User: The target is a bacterial YdhG-like domain-containing protein.

Target sequence: MAENKTKPTGVSPTKFINELEDPQQRKDCKQLVKMMKSATGEKAVMWGPSIVGFGAYHYKYASGHEGDMMIVGFAPRKSQLSLYLSCDIQQSADLLAKLGKHKTGKGCLYIKKLEDVDQDVLTALIQRGIDEVEQKHPQT

Starting nanobody, numbered sequentially along the chain: DVQLVESGGGLVQPGGSLRLSCAASESIAGYPRMAWYRQGPGEQRELVAVIRDDGITRYADSVKGRFTISRDNAKNMVYLLMSNLRPEDTAVYYCNRPHKGPWGQGTQVTVSS

In silico complex, binder last:
């Protein structure tokens, strides 16, 4: 059973963000919405209970598995922000070297707070992820 | 939804040039990305070129150096200048915002050897 485990919902991203208890996370999530909306031209949509996603593309692997995925997104976690940038993080060493404090794992980028990173570099990472989705998954 | 109408295709000899136009039914000034795609006979639709609202462009490897994408936000137009055309450039060409539907009818480009 290899399905996309996160799908769009009808829950309000604004409500979700406004209900976060940590004021720093609320501020950072609002800025991430601005950055990702500006980069994609898409409104924020909840994907599952905690992921705020922007845009969507359809994938279909040679195995026949297919589904939809957000182009970029983020999730506030207890002590960090998970960033879903769709770019191959291991191929982004040039930008990661300039980003500031972060961790990577399993295709995700983790930061504690936006003030730890250069937001222009983060924007470049977001744009690279959009470029990669456009090339690998053209609109059908 | 914005409507996009492609034009400017035609029959051209190898080495020739064409300029494709894409007319949008509403303002494109707020769209971060506009793109040209193409679909050859029996092929999947592929991305040809992207232009961002900040002017940065990106091209498929097969067309780099030969094609130029541009946009005129005041006229709600996107253009694709195609030079040094080859038979493999034969396709129906579409413009769209990446990852958005629906598609227009496109404009046929035929490069006959």
């Amino acid at each position: 059973m290899a399905e996309n485990k996160t799908k769009p919902t009808g829950v309000s991203p604004t409500k979700f963000i406004n209900e976060l208890e940590d004021p720093q996370q609320r501020k950072d999530c609002k800025q991430l919405v601005k950055m990702m909306k500006s980069a994609t031209g898409e409104k924020a949509v909840m994907w599952g209970p905690s992921i705020v996603g922007f845009g969507a593309y359809h994938y279909k692997y040679a195995s026949g598995h297919e589904g939809d995925m957000m182009i970029v997104g983020f999730a506030p976690r207890k002590s960090q922000l998970s960033l879903y940038l769709s770019c191959d993080i291991q191929q982004s060493a040039d930008l990661l070297a300039k980003l500031g404090k972060h961790k990577t794992g399993k295709g995700c980028l983790y930061i504690k707070k936006l003030e730890d990173v250069d937001q222009d570099v983060l924007t470049a990472l977001i744009q690279r992820g959009i470029d990669e989705v456009e090339q690998k998954h053209p609109q059908t | 939804d914005v409507q996009l109408v492609e034009s400017g295709g035609g029959l051209v000899q190898p080495g020739g040039s064409l300029r494709l136009s894409c007319a949008a039914s509403e303002s494109i000034a707020g769209y971060p990305r506009m793109a040209w795609y193409r679909q050859g006979p029996g092929e999947q639709r592929e991305l040809v070129a992207v232009i961002r609202d900040d002017g940065i462009t990106r091209y498929a490897d097969s067309v780099k150096g030969r094609f130029t994408i541009s946009r005129d936000n005041a006229k709600n137009m996107v253009y694709l200048l195609m030079s040094n055309l080859r038979p493999e450039d034969t396709a129906v060409y579409y413009c769209n915002r990446p990852h958005k539907g629906p598609w227009g009818q496109g404009t046929q480009v035929t490069v006959s050897s």

All structures and binding effects discussed here are computed, not measured.

How does the binder substitution R33Q alter the interaction?

Model: The predicted interaction is greatly diminished. In CDR1, R33 forms salt bridges with target D131 and E134, hydrogen-bonds to Q127 and rests against I130. Glutamine is shorter and neutral, so it probably cannot hold this acidic stretch of helix. The variant has no reliable placement, and the starting design remains the incumbent.

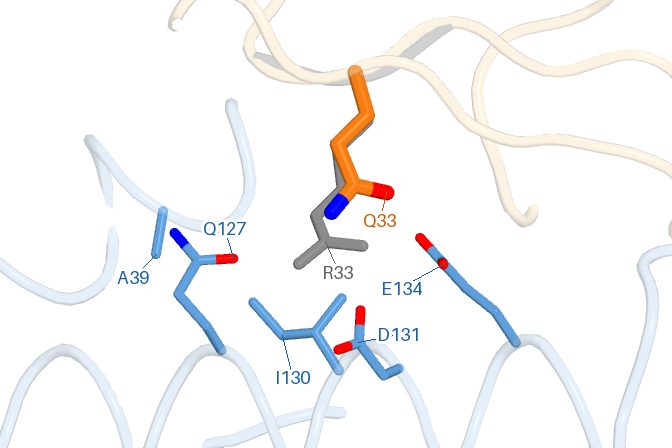
R33Q overlaid on the earlier pose near target Q127, D131 and E134, with the old side chain gray, the new one orange and target residues blue. Dashes in these pictures mark polar contacts in a single prediction; a bond that most other predictions lack is treated as absent in the text.

User: Would P32K+R33N+P98Q bind any differently from the incumbent?

Model: Yes, far more weakly, the model predicts, and its position becomes uncertain. The incumbent's P32 lies against target A39, T40 and G41, while P98 in CDR3 touches target E134. Losing the charge of R33 could be enough, but the three effects cannot be separated.

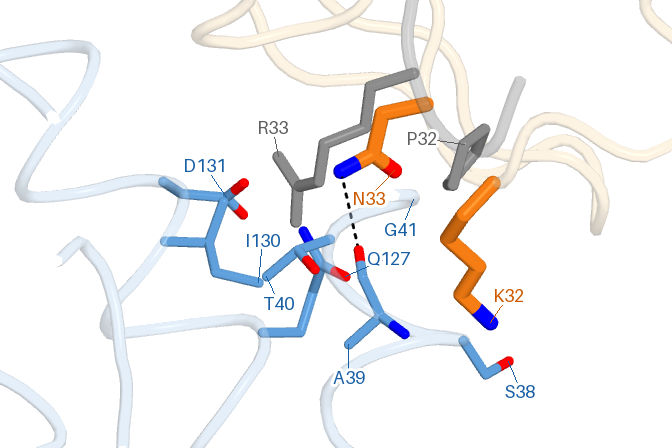
P32K and R33N near target A39, T40, G41 and D131.

User: In the model, does R52K tighten or loosen the complex?

Model: It loosens the modelled complex severely, leaving no trustworthy arrangement. R52 in CDR2 leans on target Q127. Lysine keeps the charge, so arginine's reach or broad, flat tip may matter too.

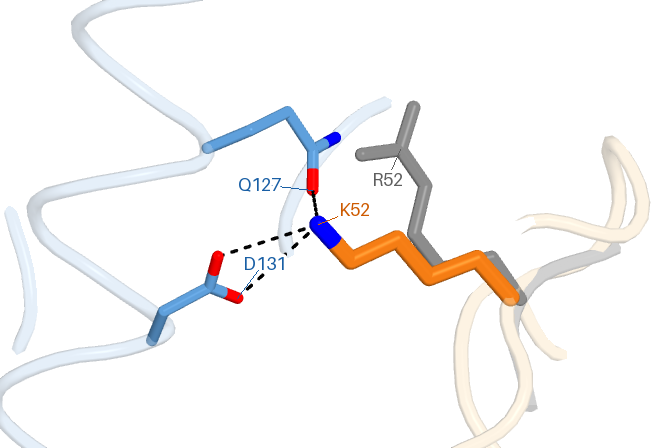
R52K beside target Q127 and D131.

User: Can the H99F variant out-bind the incumbent?

Model: Yes, it is predicted to, and it becomes the incumbent. H99 in CDR3 meets target Y57, I71, V133 and E134. Phenylalanine keeps these and adds I130, and a nonpolar ring plausibly suits this largely hydrophobic patch. Binder W103 also gains a hydrogen bond to the backbone of target T140.

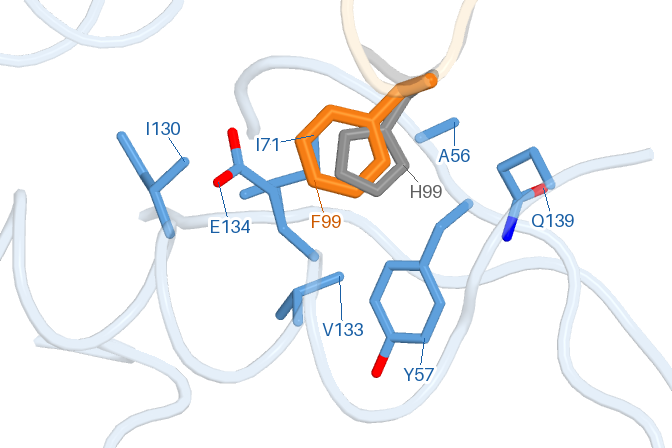
H99F among target Y57, I71, I130, V133 and E134.

User: What does R58S do to the interaction?

Model: It sharply reduces the computed interaction. R58 in CDR2 presses against target D131 and forms a salt bridge with it. Serine, probably too short to span the gap, makes no lasting contact.

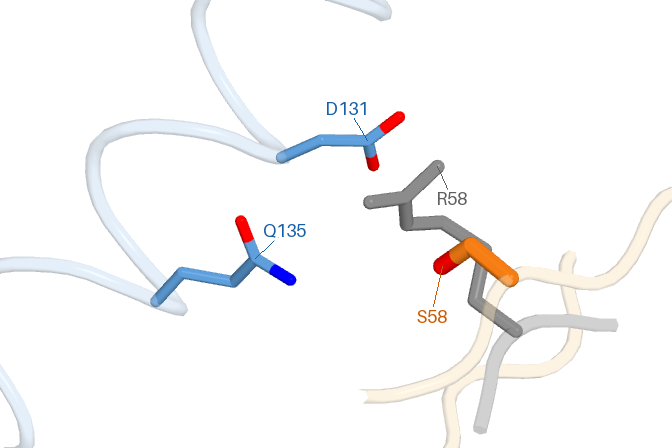
R58S near target D131 and Q135.

User: Would P98K change how the binder holds the target?

Model: Yes, the expected hold is much weaker. P98 touches target E134, so a lysine might seem a natural partner, yet no dependable complex emerges. The contacts do not explain why.

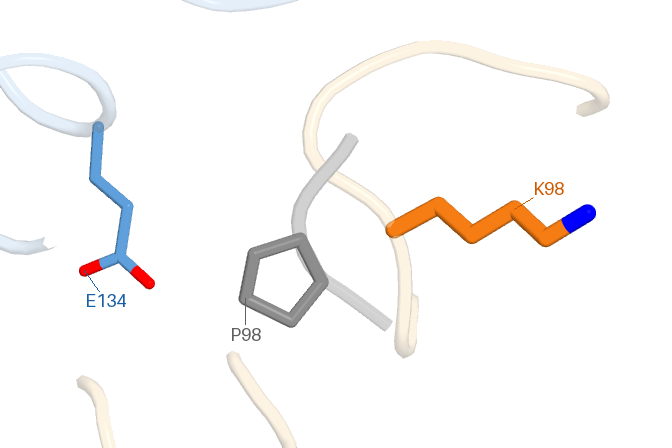
P98K overlaid on the earlier pose beside target E134.

User: Does R52F make the complex tighter or looser?

Model: Much looser in the model, which cannot place the variant with confidence. Phenylalanine offers a flat surface to replace that of R52 against target Q127, but no charge or hydrogen-bond donors. Bulk alone seems insufficient.

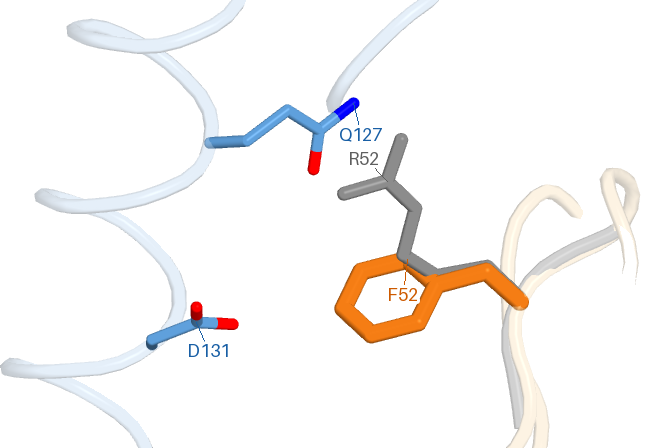
R52F overlaid on the earlier pose near target Q127 and D131.

User: Can P98L+F99M+G101R outdo the incumbent?

Model: Yes, predicted binding improves, and all three substitutions carry forward. L98 trades proline's contact with target E134 for T40, E42 and I71. M99 covers less than phenylalanine, keeping only target V133 and E134. Where glycine had no steady partner, R101 reaches target H58 and T140 and forms a salt bridge with D68.

Binder R97 also pairs with target E42, while R33 and W103 lose their hydrogen bonds to the target backbone. The wider CDR3 footprint may outweigh the losses, but no single substitution can take the credit.

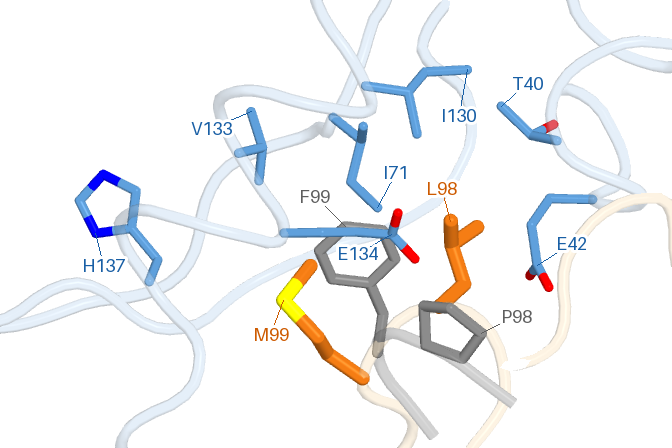
F99M and P98L near target T40, E42, I71, V133 and E134.

User: How does R52S affect the interaction?

Model: The predicted interaction falls steeply. Serine loses the contact R52 has with target Q127. Elsewhere, binder Y37 moves from target P138 to E134, and binder R97 loses its salt bridge to target E42, suggesting that R52 helps seat the whole interface.

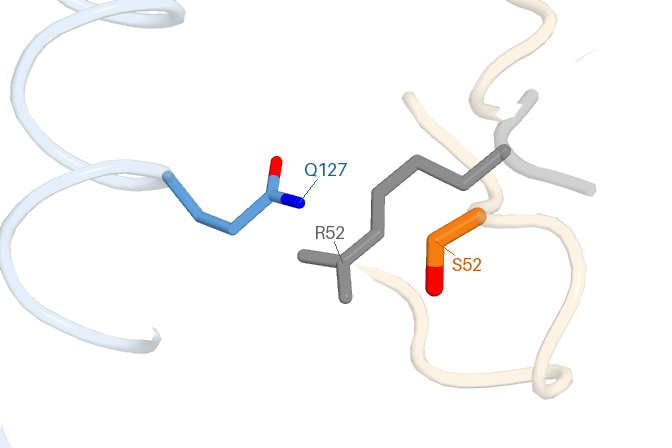
R52S near target Q127.

User: Would the D54N variant bind any differently?

Model: No, computed binding is essentially the same. Neither aspartate nor asparagine at this CDR2 position steadily touches the target, which may be why the charge matters little. Binder M99 picks up target Y57 and I71 without clear benefit, and the incumbent stays.

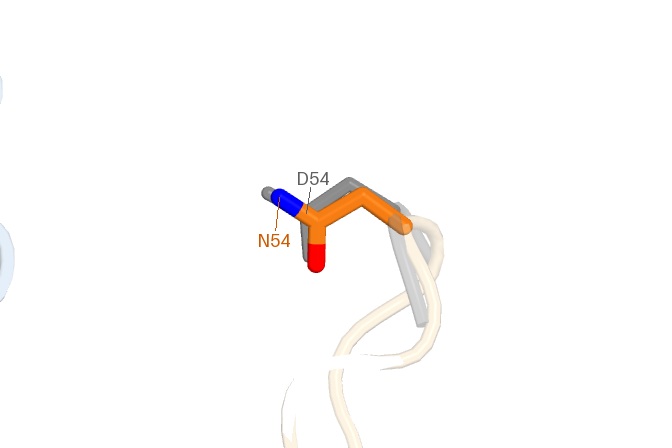
D54N, with no target residue close enough to be drawn.

User: Does R33N alone tighten or loosen the complex?

Model: It greatly loosens the modelled complex, and no reliable binding geometry remains. Short, neutral asparagine cannot reproduce the salt bridges from R33 to target D131 and E134. The revised CDR3 apparently does not compensate.

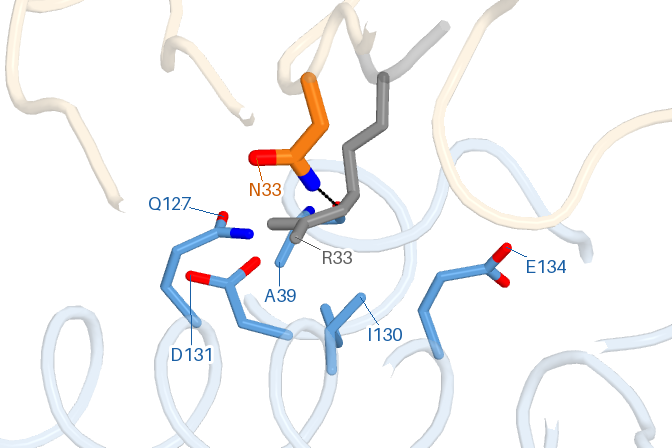
R33N near target Q127, I130, D131 and E134.

User: Can R58L out-bind the incumbent?

Model: No, the prediction is roughly a tie, so R58 stays. Leucine gives up the salt bridge but still rests on target D131, amid small contact changes elsewhere. Since serine lost touch altogether, size may count for more than charge here, although serine was tried with an earlier CDR3.

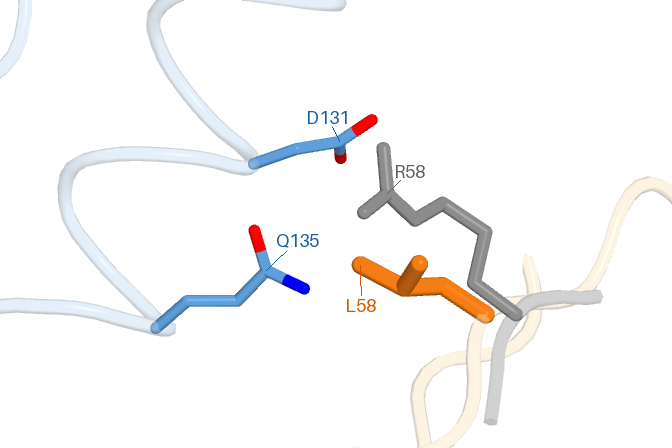
R58L beside target D131 and Q135.

User: How does P32M+V50I+R52V alter the interaction?

Model: It is heavily diminished in the prediction, with no settled placement. The variant replaces P32 against target A39 through G41, enlarges V50 in CDR2, which only grazes target E134, and removes R52 from target Q127. That last loss is a plausible cause, but it is not isolated.

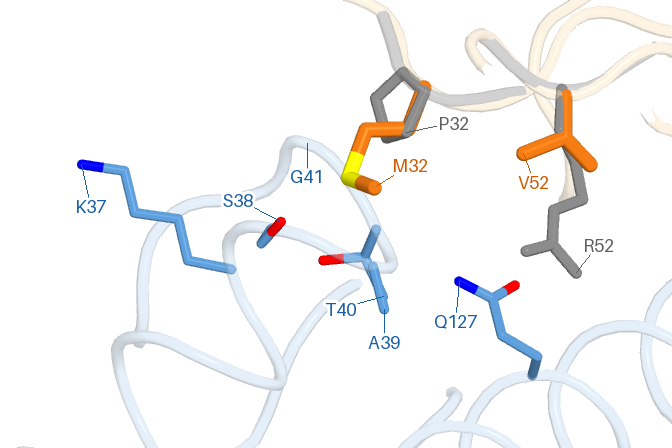
P32M and R52V overlaid on the earlier pose near target A39, T40, G41 and Q127.

User: Would R52D bind differently from the incumbent?

Model: Yes, far more weakly by prediction. Aspartate has no stable contact where R52 met target Q127, and binder R33 loses its hydrogen bond to that same glutamine. Besides being short, aspartate may be repelled by nearby target D131.

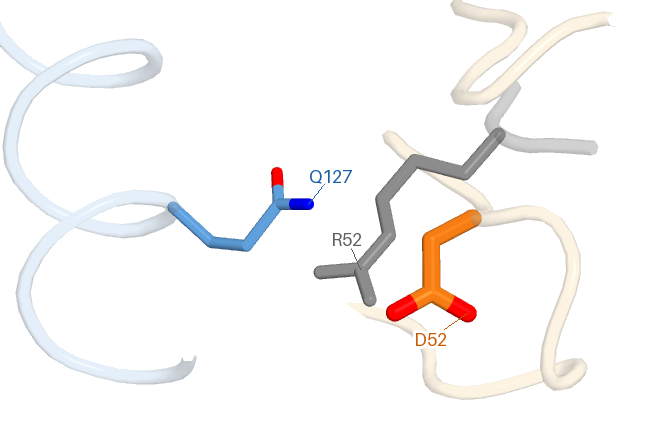
R52D near target Q127.

User: With the present CDR3, does R52K tighten or loosen the complex?

Model: It loosens the modelled complex, though less drastically than before. Lysine leaves target Q127 for a salt bridge with D131, and binder W103 gains contact with target Q139. Positive charge seems useful, but apparently cannot replace arginine's fit against the glutamine.

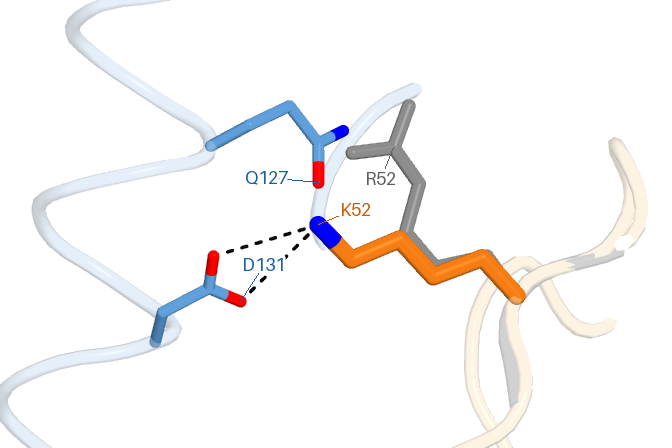
R52K near target Q127 and D131.

User: Can P32T+V50Y+R52Q beat the incumbent?

Model: No, it is predicted to fall far short. Y50 gains a hydrogen bond to target Q127, but T32 only brushes target G41, losing proline's broader contact, and Q52 leaves Q127 to skim target A39. The binder shifts, and its framework L47 loses target E134 and Q135. Blame cannot be assigned to one substitution.

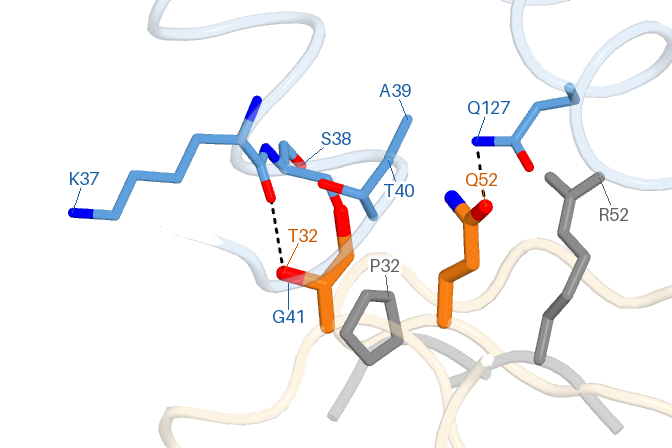
P32T and R52Q near target A39, T40, G41 and Q127.

User: What effect does R33S have on the interaction?

Model: The computed interaction is much weaker, and the binder's position is uncertain. Serine lacks the length and charge with which R33 engages target Q127, I130, D131 and E134. As with glutamine and asparagine, polarity alone seems inadequate.

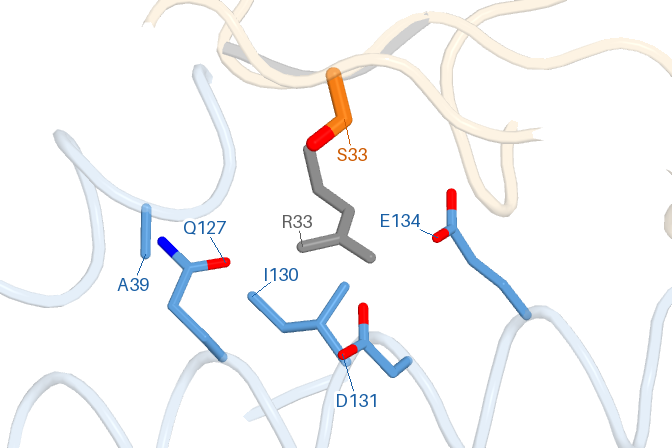
R33S overlaid on the earlier pose near target Q127, I130, D131 and E134.

User: Would M99L bind any differently?

Model: Yes, it is predicted to bind more strongly and becomes the incumbent. M99 touches target V133 and E134, whereas leucine keeps V133 and exchanges E134 for H137 and P138. Its branched, less flexible side chain may fit better where the helix gives way to a loop.

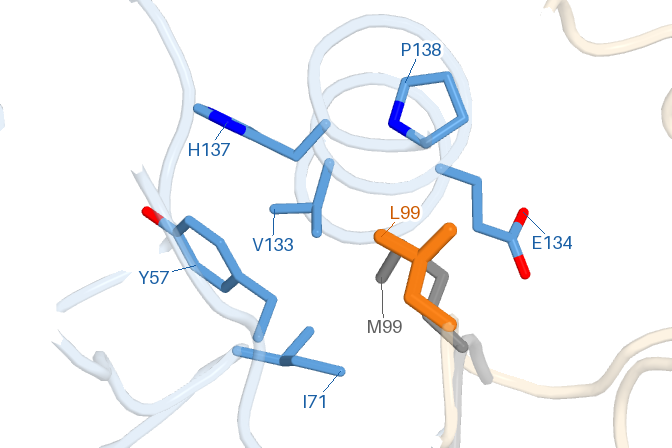
M99L among target V133, E134, H137 and P138.

User: Which design is best overall, and what does this target want from a binder?

Model: The best carries P98L+H99L+G101R relative to the start. Its predicted binding is far better, and its interface is modelled with confidence.

Final sequence: DVQLVESGGGLVQPGGSLRLSCAASESIAGYPRMAWYRQGPGEQRELVAVIRDDGITRYADSVKGRFTISRDNAKNMVYLLMSNLRPEDTAVYYCNRLLKRPWGQGTQVTVSS

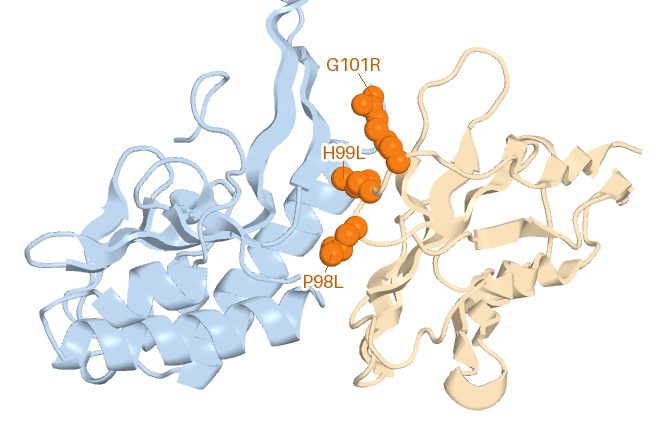
The final complex, with the target pale blue, the binder pale orange and side chains that differ from the start as orange spheres.

The predictions favor arginine at binder positions 33 and 52, facing the target helix: R33 pairs with D131 and E134, and R52 lies against Q127. Binder position 58 appears to need enough length to reach target D131, with arginine or leucine serving. Proline at binder 32 fits against target A39 through G41, though it was never replaced alone.

In CDR3, they favor hydrophobic side chains flanked by positive ones. L98 meets target T40 and I71, and L99 covers target V133, H137 and P138. R97 and K100 pair with target E42, while R101 reaches target H58 and T140, although L98 and R101 were only introduced together. Framework Y37, R45 and L47 add support around target E134, Q135 and P138.

The predictions argue against replacing R33 or R52, even with lysine at 52, against shrinking position 58 to serine, and against lysine at 98, despite the acidic target residues nearby.